Tuning a minibinder on the helices of a restriction enzyme domain

A tyrosine, with a phenylalanine right beside it, marked a largely helical site otherwise rich in lysine, arginine and asparagine. The target was a type I restriction enzyme R protein N-terminal domain-containing protein from Paenibacillaceae, possibly just one domain of it. All structures and outcomes here were computed, with no assay behind them.

Target sequence: MNKTFIENRLKNALKRLYYFDHVIISNNSHERSITHRLAIHLGEVFYEGWDIDVEYNRNLGDTKKIDVINKLVKGLKGKIDNNEDIISGRRSVYPDIIVHRRNFAENLLVVEVKKMNVSEQLEQYDIDKLKAYITEETLKYQYAAFIKIGDPENNPKFDYKVISRDEWLTQGELNFG

Starting binder: MLEALKRIKKFLEKAKESLESIYKQEEAEPFGKSISPFEKRLIKDMIHKIDFMIDDLEILIKEEEQ

Co-folded model of the target and the binder:
Amino acid sequence: MNKTFIENRLKNALKRLYYFDHVIISNNSHERSITHRLAIHLGEVFYEGWDIDVEYNRNLGDTKKIDVINKLVKGLKGKIDNNEDIISGRRSVYPDIIVHRRNFAENLLVVEVKKMNVSEQLEQYDIDKLKAYITEETLKYQYAAFIKIGDPENNPKFDYKVISRDEWLTQGELNFG
Amino acid sequence: MLEALKRIKKFLEKAKESLESIYKQEEAEPFGKSISPFEKRLIKDMIHKIDFMIDDLEILIKEEEQ
């Protein structure tokens, strides 16, 4: 699946989110609630047998994936101001949303979702998380996306950036925002 | 193959326009309610699905033109 198909699917799911779920965005609901609704809409457009998971923290049926996740968690903990935020659950080390094929180890897309107007530190943590997952050599996520959710009255209401694994690896540095 | 894809896209665009016309007419006539709020949401959902199919067809057409 090429990048333009990914972008079209993200755009469509975000348009659906704003049409059908604008109340939870307008009410300044928690990012987790907005992320949950977005994942449901992504399920409508990633219908070619793809699986959509939120804050996925289990083994993909392989002990190597357990080891990889543990290494990513340790690496992200080293980038957080204190480990207390991870232990208390205030900052997840797992992706907000993934698009993959369970049982086939096909990892298509890793997504982080953030409200607009959060601190640069919070944004950079999400970008670093995406970087860790997309560059990891055994997971091999093909695309990463960073999504910003704004108030329904904003123009633009939302924004997104999609980066392929190949673009990241060949350029050596990607700017998500 | 290319002309068939373009024809299918055109049919979907016409269907989308018809659904949008129904939706807009219902917004503009608060006393002339012909469909329920549930039916309005269903029409809106169909418009989004058609729009998604049109977007994918545009990619396939561009690939065929190369």

The 66-residue binder began without a reliable pose on the target. Each mutant was built on, and compared with, the best design so far, called the template. Every change fell in the binder's second helix.

The first mutant, D51W/D55N, replaced two aspartates whose partners were unknown. Predicted binding got worse, and the starting template stayed. The mutant also lacked a dependable pose, so no contacts could explain the drop.

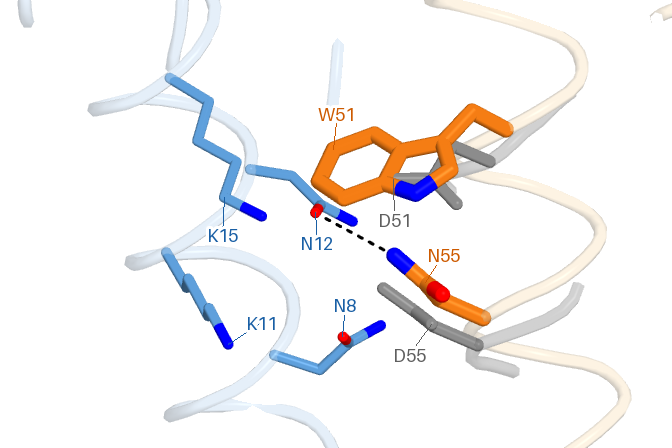
D51W/D55N near target Asn8, Lys11, Asn12 and Lys15, with old side chains gray, new ones orange and target residues blue. Only one of the repeated predictions is pictured each time, with dashes for its possible hydrogen bonds; the description keeps to bonds found in a majority of the models.

F52A/D55Q trimmed a ring and neutralized an acid, neither with established contacts. This variant was predicted to bind about as tightly as the template and was not kept. Its placement remained uncertain.

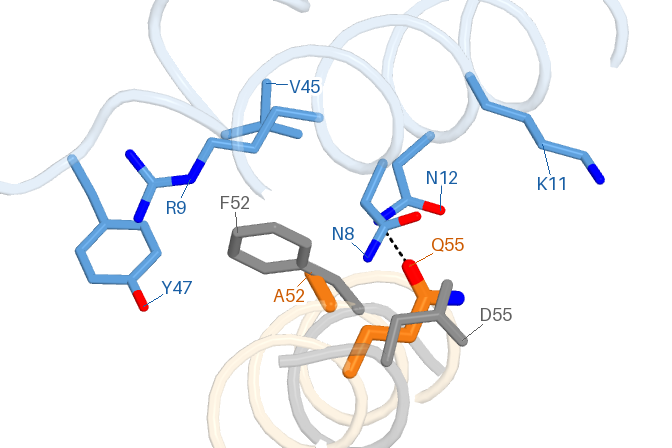
F52A/D55Q near target Asn8, Arg9, Lys11 and Asn12.

P37R/H48L replaced a proline and a histidine in the still unplaced binder. The pair greatly helped predicted binding and became the template. A pose emerged in which binder Leu48 lay against target Lys15 and Arg16, with a backbone hydrogen bond to target Asn12, while binder Arg37 found no consistent partner. Leucine plausibly suited the nonpolar stems of those basic side chains, though removing the proline might also have helped the helix.

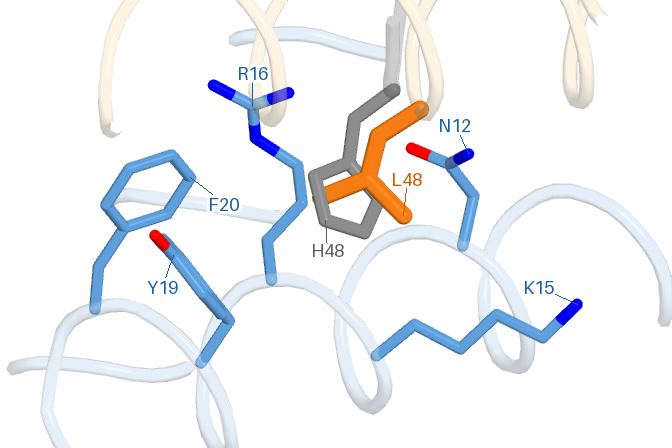
H48L with target Asn12, Lys15 and Arg16.

R37E/I59V reversed the charge of binder Arg37, which had no lasting contact, and shortened Ile59, which rested on target Thr4 and Phe5. The computed call was unchanged, as was the template. Valine kept both neighbors and Glu37 engaged nothing steadily, suggesting tolerance at both positions. Binder Asp56 gained a hydrogen bond to target Asn8, while binder Asp45 left target Phe20.

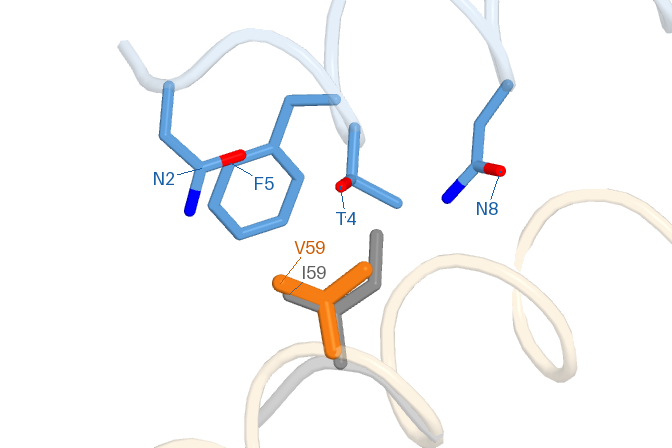
I59V with target Thr4, Phe5 and Asn8.

D45K replaced an aspartate that formed a salt bridge with target Arg16 and touched target Phe20. Swapping in lysine gave a much weaker predicted binder, which was discarded. The Phe20 contact survived but the bridge did not, and a positive charge facing the arginine probably added repulsion.

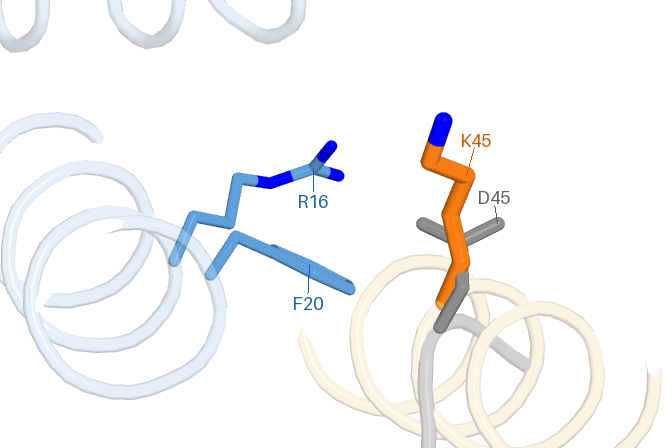
D45K with target Arg16 and Phe20.

I59T put a hydroxyl where isoleucine had rested on target Thr4 and Phe5. This time modelled binding got better, and the mutant became the template. Threonine kept that packing and hydrogen-bonded to target Asn8. Binder Asp56 also bonded to Asn8, and binder Arg41 reached target Tyr19. Since the Asp56 bond had appeared alongside the similarly shaped valine without benefit, the hydroxyl was the likelier cause.

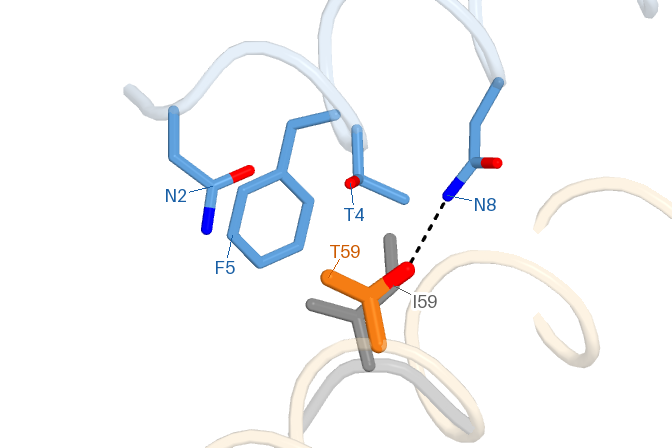
I59T with target Thr4, Phe5 and Asn8.

K44Y replaced a lysine lying against target Tyr19. The variant was expected to bind much as the template did and was set aside. The new ring met the same tyrosine, apparently offering little beyond the lysine's hydrocarbon stem.

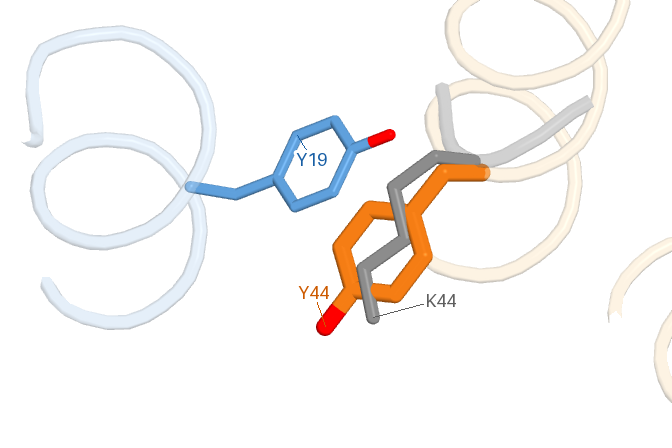
K44Y with target Tyr19.

D45Y/D56E/L60I changed three binder residues. Asp45 had paired with target Arg16; Asp56 had touched target Phe5, hydrogen-bonded to Asn8 and paired with Arg9; Leu60 had rested on Phe5. The combination was binding-neutral in the prediction and was not adopted. Tyr45 gave up the salt bridge and packed on target Phe20. Glu56 kept Phe5 and Arg9 but bonded to target Tyr47 instead of Asn8, and Ile60 stayed on Phe5. Binder Asp55 lost its links to target Asn8 and Lys11, and binder Arg41 left Tyr19. Gains may have offset losses, but the Arg16 bridge evidently was not indispensable.

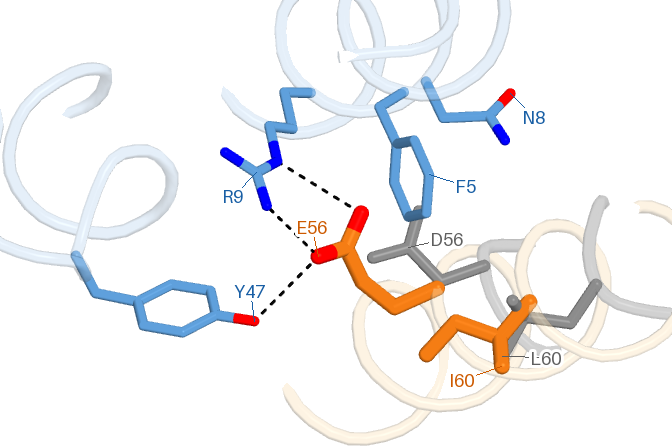
D56E/L60I with target Phe5, Asn8, Arg9 and Tyr47.

D45E lengthened the acid paired with target Arg16. Computed binding weakened, so aspartate stayed. Glutamate preserved the bridge and, along with binder Leu48, now touched target Phe20, while binder Arg41 left target Tyr19. These contacts did not clearly explain the decline, though a more flexible side chain may have cost more to hold in place.

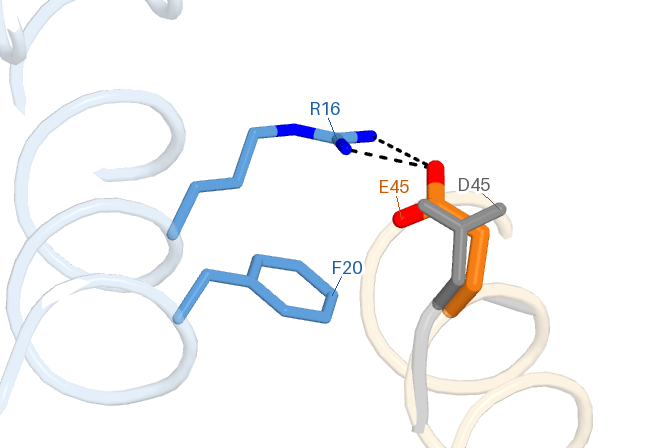
D45E with target Arg16 and Phe20.

L48A cut back the leucine that lay on target Lys15 and Arg16 and made a backbone hydrogen bond to Asn12. With alanine swapped in, the binder was predicted to be far weaker, and leucine was retained. No reliable pose remained, suggesting that the leucine's nonpolar bulk anchored the helix.

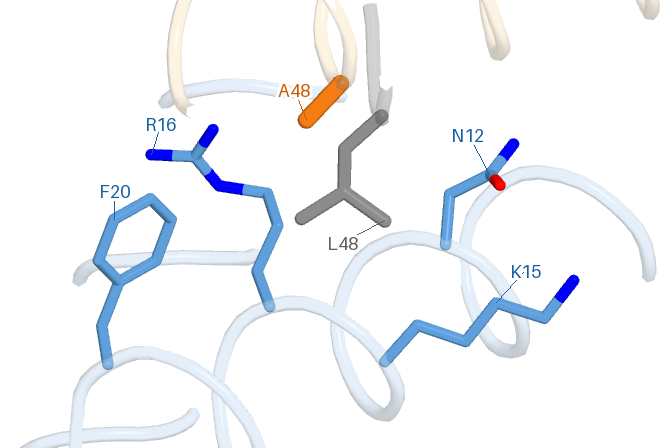
L48A with target Asn12, Lys15 and Arg16.

K44I/D56Y replaced the lysine on target Tyr19 and the aspartate engaging target Phe5, Asn8 and Arg9. Here predicted binding got much worse, and the template stood. Isoleucine still met Tyr19, although binder Arg41 no longer did. Tyr56 kept only Phe5. Its lost hydrogen bond and salt bridge were the likelier cause, but neither change was tested alone.

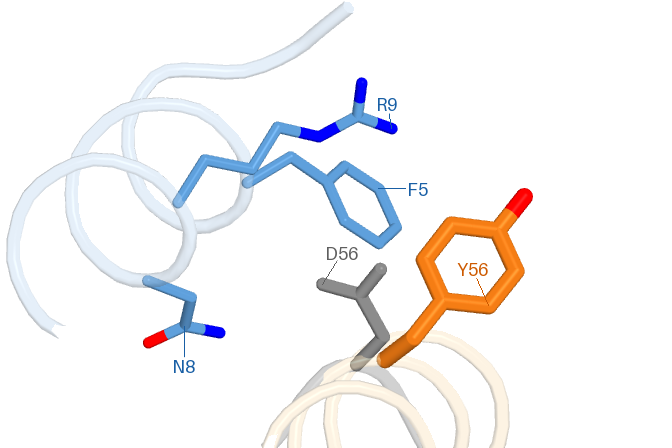
D56Y with target Phe5, Asn8 and Arg9.

K44M/D51E/F52L altered the lysine on target Tyr19, an aspartate paired with target Lys15, and a phenylalanine packed against target Arg9, Asn12, Val45 and Tyr47. The variant was predicted to bind more tightly and became the template. Methionine held Tyr19 and glutamate held the Lys15 bridge, while leucine traded Tyr47 for target Asn8 and kept its other neighbors. Binder Arg41 left Tyr19. A better leucine fit or one less positive charge near this basic surface could have helped, but the changes could not be credited separately.

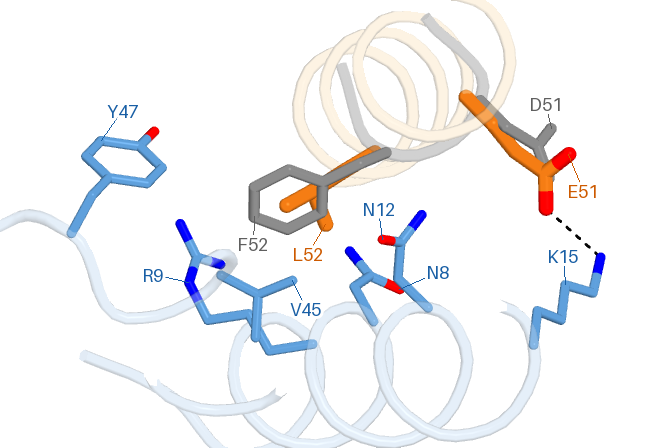
D51E/F52L with target Asn8, Arg9, Asn12, Lys15, Val45 and Tyr47.

R41N shortened an arginine that now leaned on target Phe20. The change made no real difference to modelled binding and was not carried forward. Asparagine touched the same ring, so this contact seemed to need neither length nor charge.

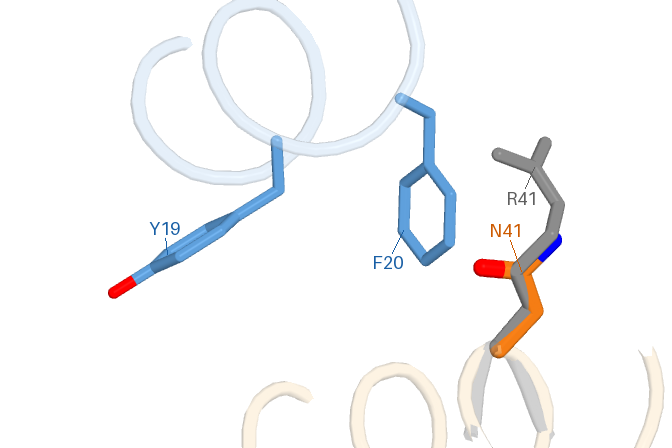
R41N with target Tyr19 and Phe20.

K49Y/D56M/T59H replaced a lysine that only grazed target Arg16 and Glu44, the aspartate engaging target Phe5, Asn8 and Arg9, and the threonine contacting target Thr4, Phe5 and Asn8. The computed call was sharply weakened, leaving the template in place. Tyr49 packed on Arg16 and hydrogen-bonded to Glu44, but Met56 touched only target Tyr47 and His59 only Phe5. Binder Leu52 left Asn8, and binder Asp55 lost its bridge to target Lys11 and exchanged its backbone bond to Asn8 for another hydrogen bond there. Disruption of this polar network probably outweighed the tyrosine's new contacts.

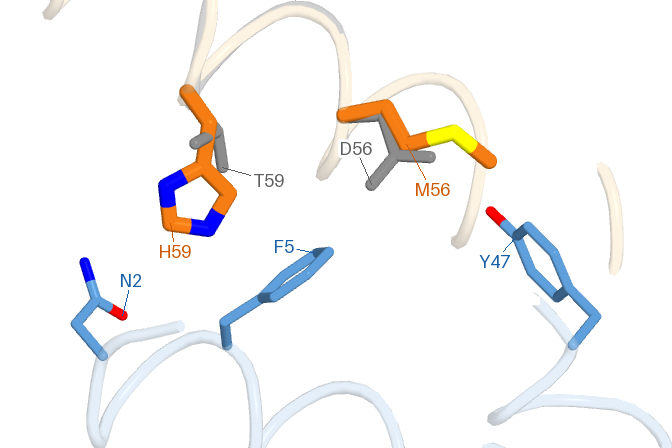
D56M/T59H with target Asn2, Phe5 and Tyr47, the old binder laid onto the new pose.

R41K/L48R replaced the arginine on target Phe20 and the leucine contacting target Asn12, Lys15 and Arg16. Swapping in this pair left a much weaker binder by prediction, and it was dropped. Both new residues kept the old contacts, but Arg48 brought a positive charge close to Lys15. Binder Leu52 and Asp55 lost contacts with target Asn8, and Asp55 its bridge to target Lys11. Since position 41 had tolerated asparagine, repulsion at 48 was the likelier cause.

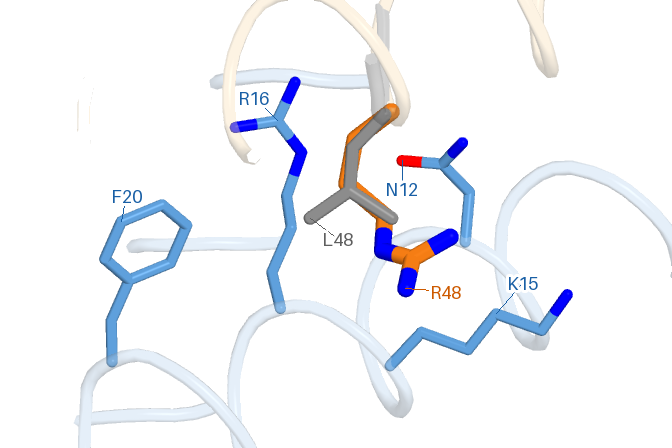
L48R with target Asn12, Lys15 and Arg16.

T59N exchanged the threonine that packed on target Thr4 and Phe5 and bonded to Asn8. Predicted binding got worse, so threonine stayed. Asparagine kept the packing, but neither it nor binder Asp56 bonded to Asn8, and binder Asp55 lost its bridge to target Lys11. Polarity alone was apparently insufficient without threonine's geometry.

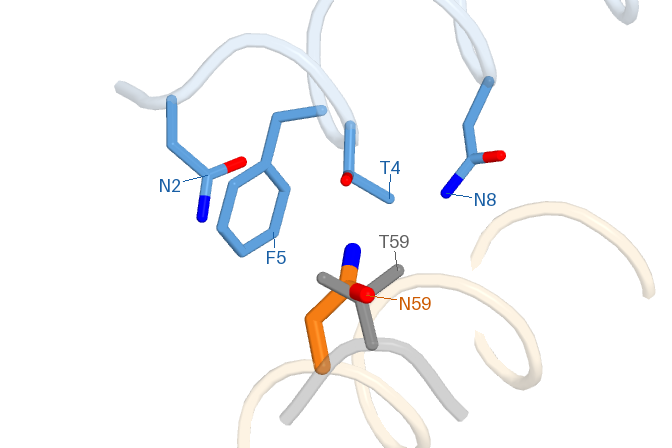
T59N with target Thr4, Phe5 and Asn8.

The best design overall carried P37R/K44M/H48L/D51E/F52L/I59T. It had a confidently modelled interface and was predicted to bind far better than the start.

Final binder: MLEALKRIKKFLEKAKESLESIYKQEEAEPFGKSISRFEKRLIMDMILKIELMIDDLETLIKEEEQ

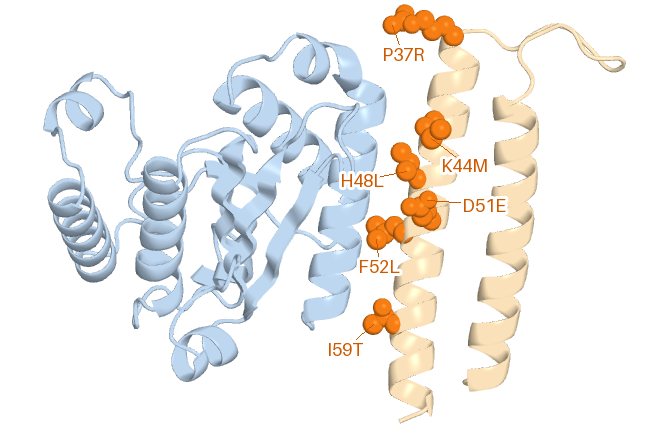
The final complex, target pale blue and binder pale orange, with side chains that differ from the start as orange spheres.

The predictions favored a helix that set nonpolar side chains against the stems of the target's basic residues and acids against their charged tips. Binder Leu48 on target Lys15 and Arg16 was the clearest anchor, with Leu52 packed against target Asn8, Arg9, Asn12 and Val45. Binder Asp45, Glu51, Asp55 and Asp56 paired with target Arg16, Lys15, Lys11 and Arg9, respectively. Position 59 did best with threonine, which combined packing on target Thr4 and Phe5 with a hydrogen bond to Asn8.

Binder positions 41 and 44, on target Phe20 and Tyr19, were more permissive. Binder Leu60 on target Phe5 was varied only in combination, and binder Tyr23 and Glu63, hydrogen-bonded to target Tyr19 and Asn2, went untested. The predictions argued against positive charge at binder positions 45 and 48, glutamate at 45, alanine at 48 and asparagine at 59. Less certainly, because other changes came along, they also disfavored giving up the acid at 56.